# A nanobody against a Roadblock/LAMTOR2 domain-containing protein

Target, a Roadblock/LAMTOR2 domain-containing protein: MVAEALDRLHDRHPGCETLAFADLSTQMVLITNAKTTFRREGLDSLCAEAALAFGTDREPAIGDGAARTVFVATRDHLRIYLRSAHEPHDVLCCVCAHDTAIDFFLQDARACLETISHDV

Starting nanobody, numbered sequentially along its chain: QVQLQESGGGLVQAGGSLRLSCAASGYTFSENSMAWYRQAPGKEREFVAAISYRGRTMYADSVKGRFTISRDNAKNTVYLQMNSLKPEDTAVYYCAAFERRGGTVFAYWGQGTQVTVSS

Modelled complex:
Amino acid sequence: MVAEALDRLHDRHPGCETLAFADLSTQMVLITNAKTTFRREGLDSLCAEAALAFGTDREPAIGDGAARTVFVATRDHLRIYLRSAHEPHDVLCCVCAHDTAIDFFLQDARACLETISHDV
Amino acid sequence: QVQLQESGGGLVQAGGSLRLSCAASGYTFSENSMAWYRQAPGKEREFVAAISYRGRTMYADSVKGRFTISRDNAKNTVYLQMNSLKPEDTAVYYCAAFERRGGTVFAYWGQGTQVTVSS
């Protein structure tokens, strides 16, 4: 199930306290990992940021040239947004500690996103 | 490297107006989107307004109708005109640039400018 996949990803990468699967077209978070501390307003902000960062005025939302990854570093967190290549409205929103092992996390997180996006 | 410099913050009474500016350098300004965010004490940084390289705008619901974002590509500057200011608009305002490098987008931030709205 999607929630279980997010919880497994969080268990492997506990520094990423919030993992949210979202629909970019509606800007709605659909499912989060169980242990997230983000409230609804925070989750809505993640969706809005993802939509802005992936903004499509310059190029189409899908295709080889479209961006698939966003990094937003703030004082408190590293936010990472991953966009499905085949389901362009599917986004995994990740709120992570600054010391996250990025390469290992991204590999696992993309595998998780592809699994979740394939089932829908 | 992208550098962003905000200006125009200050103290203003409720109902007043301010205009913020953000000058960008080291950035292909005319090809990328710009945004304003704000952070009040004890709160997460939140989206305020954005403008695409083609001039399309987006606003948070809390500021729609009161704030206007604009850009001047000749001066590499984005502006935020803030009207009908309320005490809840008190925050540090940050300019943000979203720069695409291949398949990855990176966000860059200015140092912020303080806006204080007194009642």
């Amino acid at each position: 199930m999607v929630a279980e996949a997010l919880d497994r990803l969080h268990d492997r990468h506990p520094g990423c306290e919030t993992l949210a699967f979202a629909d970019l077209s509606t800007q709605m978070v659909l499912i989060t990992n169980a242990k997230t501390t983000f409230r609804r307003e925070g989750l809505d902000s993640l969706c809005a940021e993802a939509a802005l960062a992936f903004g499509t005025d310059r190029e189409p939302a899908i295709g080889d040239g479209a961006a698939r990854t966003v990094f937003v570093a703030t004082r408190d967190h590293l936010r990472i947004y991953l966009r499905s290549a085949h389901e362009p409205h599917d986004v995994l929103c990740c709120v992570c500690a600054h010391d996250t092992a990025i390469d290992f996390f991204l590999q696992d997180a993309r595998a998780c996103l592809e699994t979740i996006s394939h089932d829908v | 490297q992208v550098q962003l410099q905000e200006s125009g913050g200050g103290l203003v009474q409720a109902g007043g107006s301010l205009r913020l500016s953000c000058a960008a350098s080291g950035y292909t300004f005319s090809e990328n989107s710009m945004a304003w965010y704000r952070q009040a004490p004890g709160k997460e940084r939140e989206f305020v307004a954005a403008i695409s390289y083609r001039g399309r705008t987006m606003y948070a619901d809390s500021v729609k109708g009161r704030f206007t974002i604009s850009r001047d590509n000749a001066k590499n500057t984005v502006y935020l005109q803030m009207n009908s200011l309320k005490p809840e608009d008190t925050a540090v305002y940050y300019c943000a640039a979203f720069e695409r490098r291949g398949g990855t987008v990176f966000a860059y931030w200015g140092q912020g400018t303080q806006v204080t709205v007194s009642s």

All structures and binding outcomes described here were computed, and none was measured.

## CDR3 along the target's strand, with neighbours in CDR2

The first variant combined S52T in CDR2 with R100L in CDR3, and the predicted effect was strongly negative. The binder's S52 had hydrogen-bonded to target D57, while R100 had bonded to the backbone of target G65 and rested against A66 and A67. Leucine cannot make that bond, and threonine might crowd D57, but the variant could not be placed reliably on the target, so neither explanation could be checked. The starting design was kept.

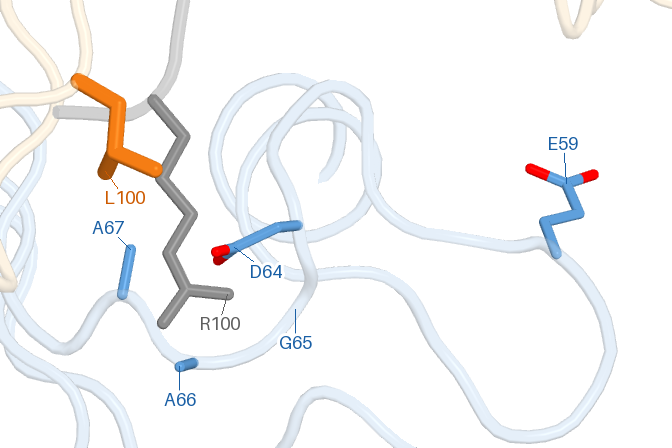
R100L near target E59 and D64 to A67, with the old side chain in gray, the new one in orange and target residues in blue. Throughout, dashed lines are the polar contacts of just the one model drawn; only those that persist from model to model count as bonds in the text.

The CDR3 swaps V105I and F106G were together predicted to weaken binding. V105 had paired its backbone with T69 and F71 of a target strand and set its side chain against target A53 and V70. Isoleucine kept all this and also reached target F54 and A67. Glycine, however, gave up most of the packing against F71, and the binder's T104 and W109 lost contact with target T69 and V72, respectively. These losses may have outweighed the added reach.

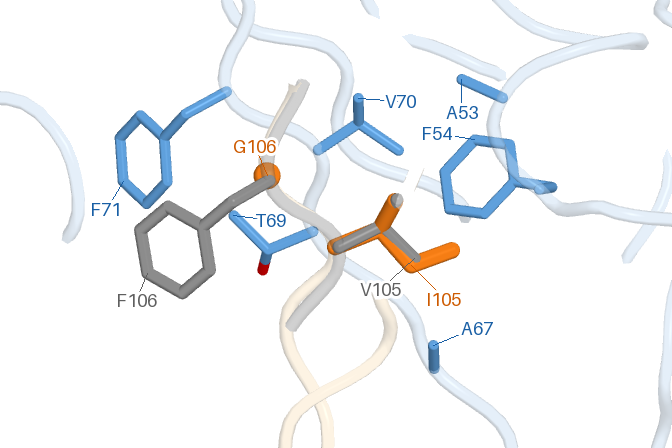
V105I and F106G beside target A53, F54, A67 and T69 to F71.

Pairing T104I with V105T was predicted to be severely damaging. The binder's T104 had lain against target T69 and F71, and no dependable bound arrangement emerged after the swaps. Threonine at 105 resembles valine in shape but would bring a hydroxyl to the nonpolar target residues A53 and V70, a plausible cost that could not be separated from that of T104I.

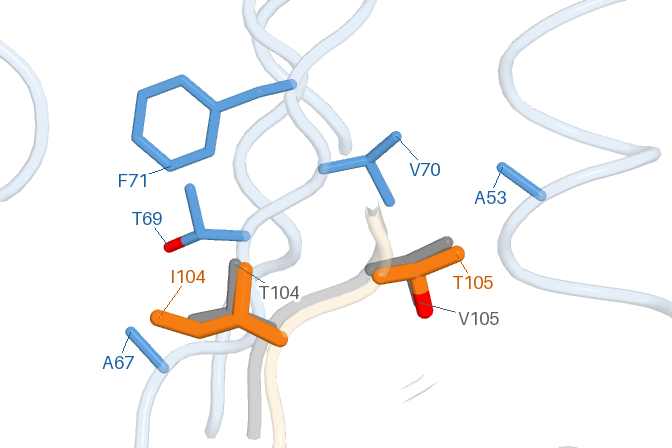
T104I and V105T with target A53, A67 and T69 to F71.

A variant carrying V105H and F106W underperformed badly in silico. Both swaps enlarged side chains where CDR3 ran closely along the target strand. The added bulk may have obstructed backbone pairing, although the modelled complex was too uncertain to show it.

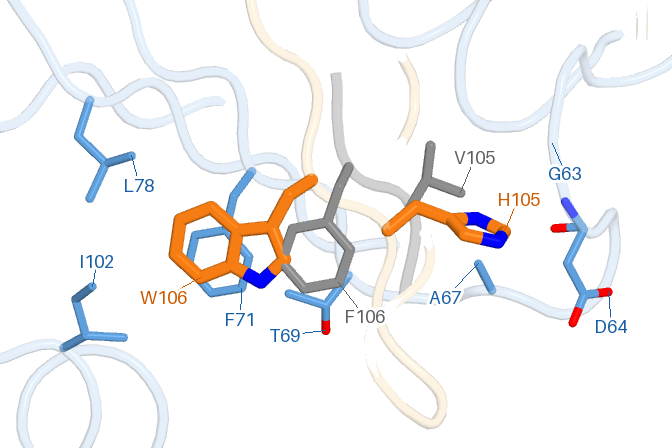
V105H and F106W among target residues including D64, A67, T69 and F71.

R100K alone was predicted to be tolerated, with no real change in binding. Lysine preserved the hydrogen bond to the backbone of target G65 and the contact with A67, losing only A66. Another long, positively charged donor apparently served this target loop about as well. With nothing gained, arginine stayed.

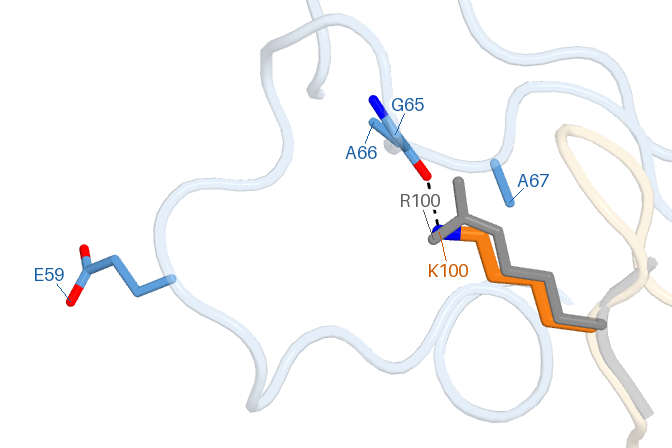
R100K next to target E59, G65, A66 and A67.

When R100M was combined with V105H, the predicted effect was large and negative. Methionine has no side-chain donor for target G65, and histidine would put a polar ring in the nonpolar site that valine had occupied. Either could explain why the binder found no well-defined position.

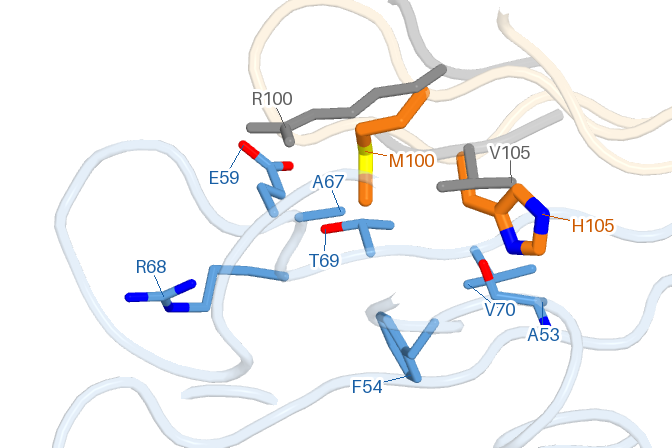
R100M and V105H laid onto the earlier design's pose, near target A53, F54, E59 and A67 to V70.

## The target's helical face and flanking loops

The single CDR3 swap F98Y was predicted to weaken binding. F98 had packed against the target's helical residues L52 and A53, whereas tyrosine retained only L52. The binder's M58 gained contact with L52, and its R100 lost contact with target A66. The extra hydroxyl probably fitted poorly on this nonpolar patch.

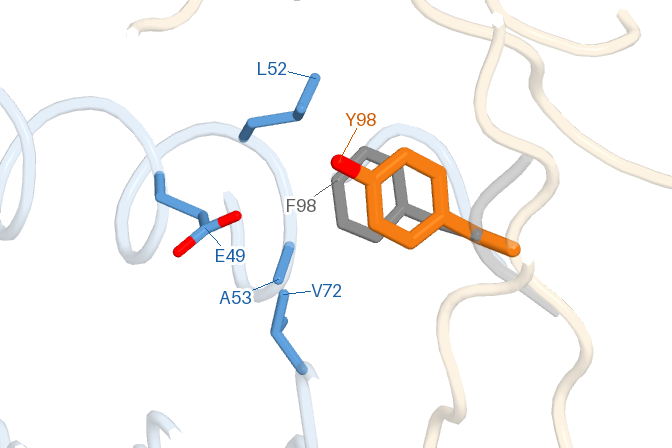
F98Y with target E49, L52, A53 and V72.

S52N together with V105A fell far short in silico of the starting design, which remained the best design so far. No trustworthy complex was obtained. Asparagine may have been too long to reproduce serine's bond to target D57, and alanine would have offered less surface to target A53 and V70.

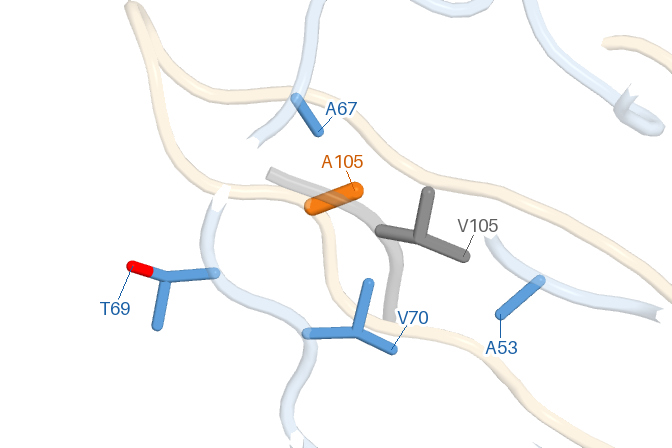
V105A facing target A53, A67, T69 and V70.

Y53F in CDR2 and G103D in CDR3 were jointly predicted to strengthen binding, and both were carried forward. The binder's Y53 had touched target D57 and R58 and bonded to the D57 backbone; phenylalanine kept only the packing against R58. D103 made the same backbone bonds to target R68 and T69 as glycine had, and framework Y37 gained packing against target E49. Aspartate might have stiffened the loop or complemented the charge of R68, but the contacts did not reveal which swap helped.

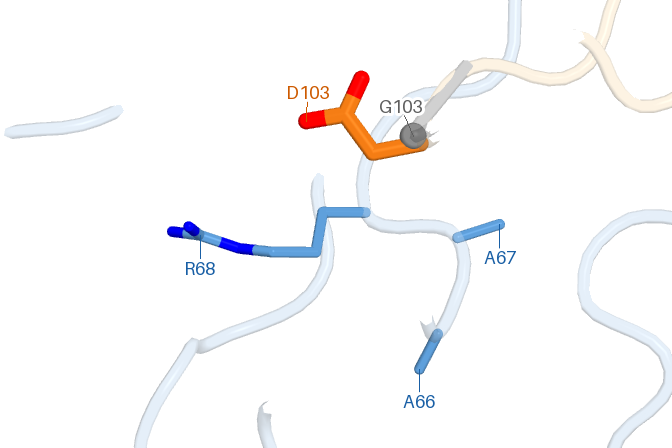
G103D alongside target A66, A67 and R68.

On this new background, R54G in CDR2 had an essentially neutral predicted effect and was not adopted. The arginine had only grazed target D57 and R58 in this design, and glycine made no lasting contact. The binder's Y37 also lost its packing against target E49. The long side chain at 54 seemed dispensable.

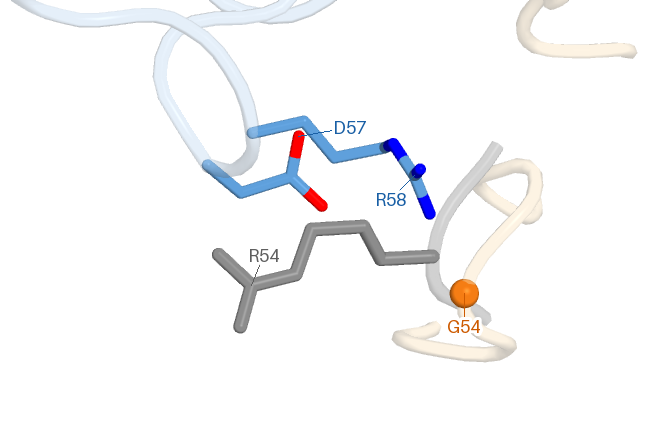
R54G near target D57 and R58.

F106N in CDR3 was predicted to be tolerated without benefit, so phenylalanine stayed. Asparagine scarcely reached target F71, and the binder's Y37, F53 and T104 lost packing against target E49, R58 and T69, respectively. The contacts did not explain why this cost so little. The result suggested that the ring at 106 was not essential, shifting suspicion toward position 105 in variants that had changed both.

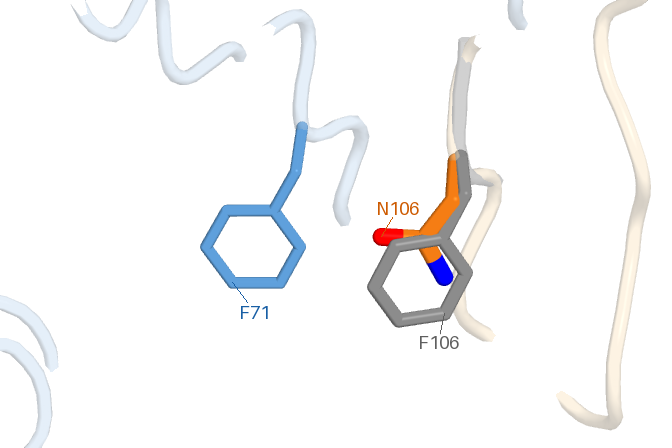
F106N beside target F71.

## CDR1 and the surroundings of target L52

The CDR1 swap S33D underperformed the best design so far in silico. Serine had just brushed target L52, whereas aspartate lay against target I62 in a shifted pose. The binder's A50 and R56 picked up target I62 and P60, and R100 traded its bond to target G65 for a salt bridge with D64. Meanwhile binder F53 lost target R58, and F98 lost target A53. A charge was probably unwelcome beside leucine, and the new contacts did not appear to compensate.

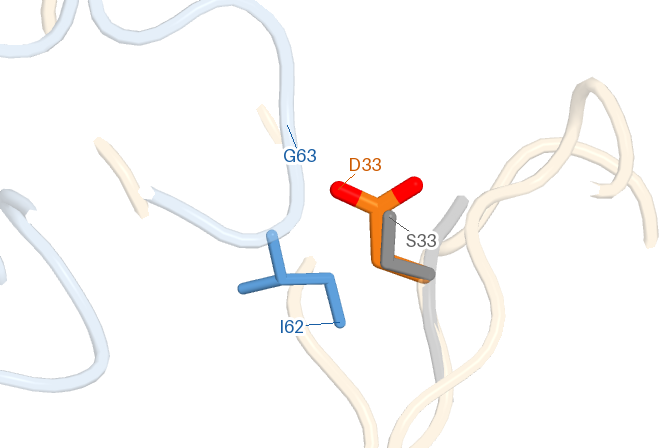
S33D with target I62 and G63, the old binder laid onto the new pose.

At the same position, S33P was predicted to be advantageous and became part of the best design so far. Proline turned the glancing contact with target L52 into steady packing, although binder Y37 no longer packed against target E49. Its compact, nonpolar ring likely suited the leucine better than either serine or aspartate did.

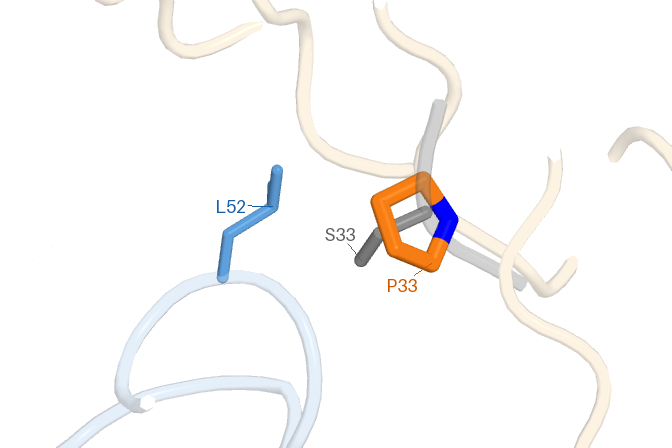
S33P next to target L52.

Adding A50L in CDR2 and V105L in CDR3 was predicted to weaken binding greatly. The binder's A50 had sat against target L52, and V105 against target V70. Both sites stayed hydrophobic, so size or shape was the likelier problem, but no reliable binding mode was available to inspect.

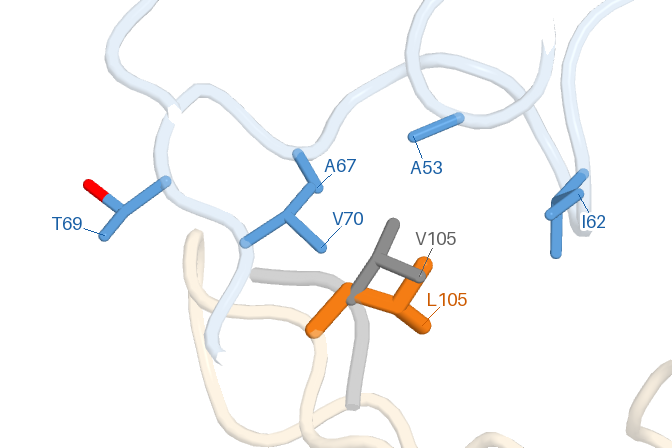
V105L amid target A53, I62, A67, T69 and V70.

## The margins of the interface

For E99V in CDR3, the predicted effect was positive, and the swap was retained. Neither glutamate nor valine made a persistent contact with the target, so the contacts offered no explanation. Valine favors extended backbones and may have helped shape CDR3 for strand pairing; removing a negative charge may also have mattered.

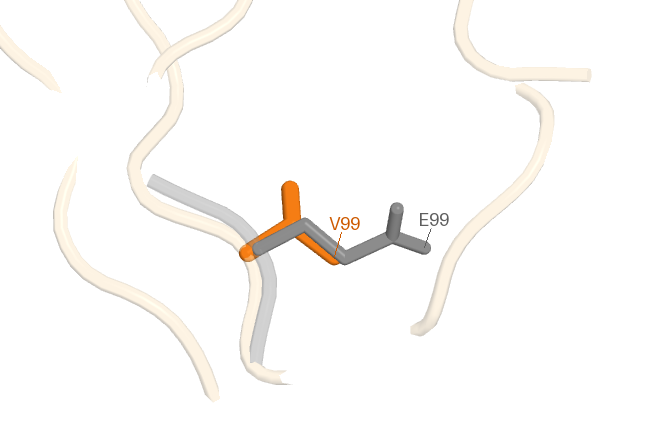
E99V, with no target residue close enough to be drawn.

A variant with N32Y in CDR1 and R54A in CDR2 outperformed the best design so far in silico and replaced it. Position 32 had no stable contact with the target before or after. R54 had by then been touching target D57 and bonding to its backbone, and alanine gave up both interactions. The gain was therefore presumably indirect, perhaps through loop conformation, and could not be assigned to either swap.

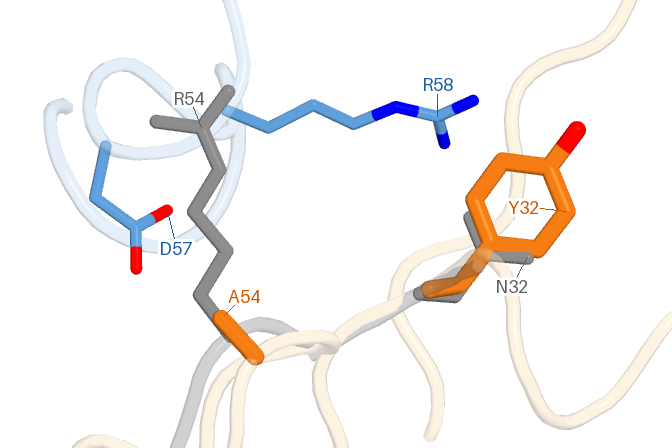
N32Y and R54A, shown with target D57 and R58.

## The packed centre of the interface

The CDR3 pair V105M and F106L was predicted to be damaging. Methionine kept the backbone bonds and the packing against target A53 and V70, and added A67, while leucine still touched target F71. No lost contact accounted for the result. One possibility was that flexible methionine held the strand conformation less well than β-branched valine.

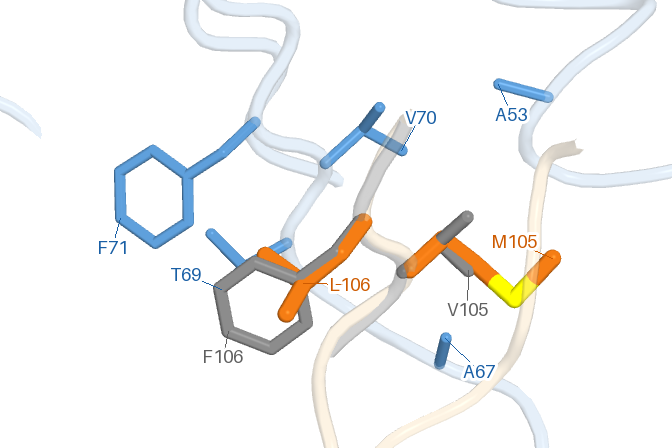
V105M and F106L against target A53, A67 and T69 to F71.

With R100Y and F106V, predicted binding weakened sharply. Tyrosine lay against target I62 and A67 but lacked arginine's bond to G65 and its contact with A66. Valine hardly reached target F71, and binder V105 lost target A53. Because F106N alone had been tolerated, R100Y was the more suspect swap, though it was never tested by itself.

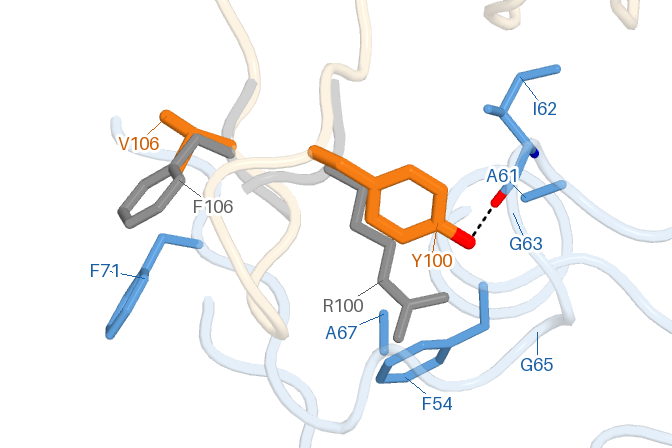
R100Y and F106V among target residues including I62, G65, A67 and F71.

The CDR1 swap A35F had a strongly negative predicted effect. Alanine had only skimmed target L52. Phenylalanine packed against it, but the binder's P33, A50 and F98 all lost their hold on that leucine, as though one large ring had displaced them. Binder E31 gained a salt bridge to target R58 and W109 reached target V72, while framework E44 came close to the like-charged target D76.

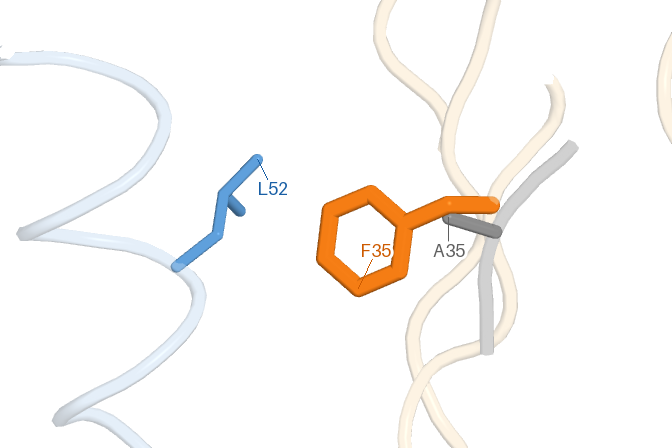
A35F beside target L52.

## The interface as a whole

The best design overall carried N32Y, S33P, Y53F, R54A, E99V and G103D, and it was predicted to bind far more strongly than the start.

Its sequence: QVQLQESGGGLVQAGGSLRLSCAASGYTFSEYPMAWYRQAPGKEREFVAAISFAGRTMYADSVKGRFTISRDNAKNTVYLQMNSLKPEDTAVYYCAAFVRRGDTVFAYWGQGTQVTVSS

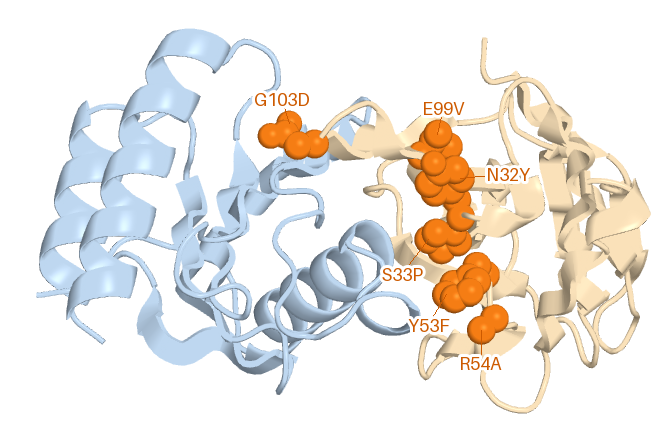
The whole final complex, with the target in pale blue, the binder in pale orange and the side chains that differ from the start as orange spheres.

In this confidently modelled complex, CDR3 residues D103, V105 and A107 bonded through their backbones to target R68, T69 and F71, and framework W109 bonded to the backbone of target A73. The predictions favored compact, nonpolar valine at 105. Every variant that replaced it did worse, although each also carried a second swap. Position 106 was more forgiving, while position 100 appeared to need a long hydrogen-bond donor, arginine or lysine, for target G65.

Around target L52, the predictions favored packing shared among the binder's P33, A50, M58 and F98, with a small residue at 35. Polar contacts bordered this patch: binder S52 and R56 engaged target D57, Y37 bonded to target E49, and Q39 to target D76. Binder positions 32, 54 and 99 needed no direct contact and offered room for change.

The predictions argued against a negative charge at 33, a large ring at 35 and an added hydroxyl at 98, and less certainly against larger side chains at 50 and 52. They favored a binder that kept the strand pairing intact and surrounded target L52 with nonpolar side chains without crowding it.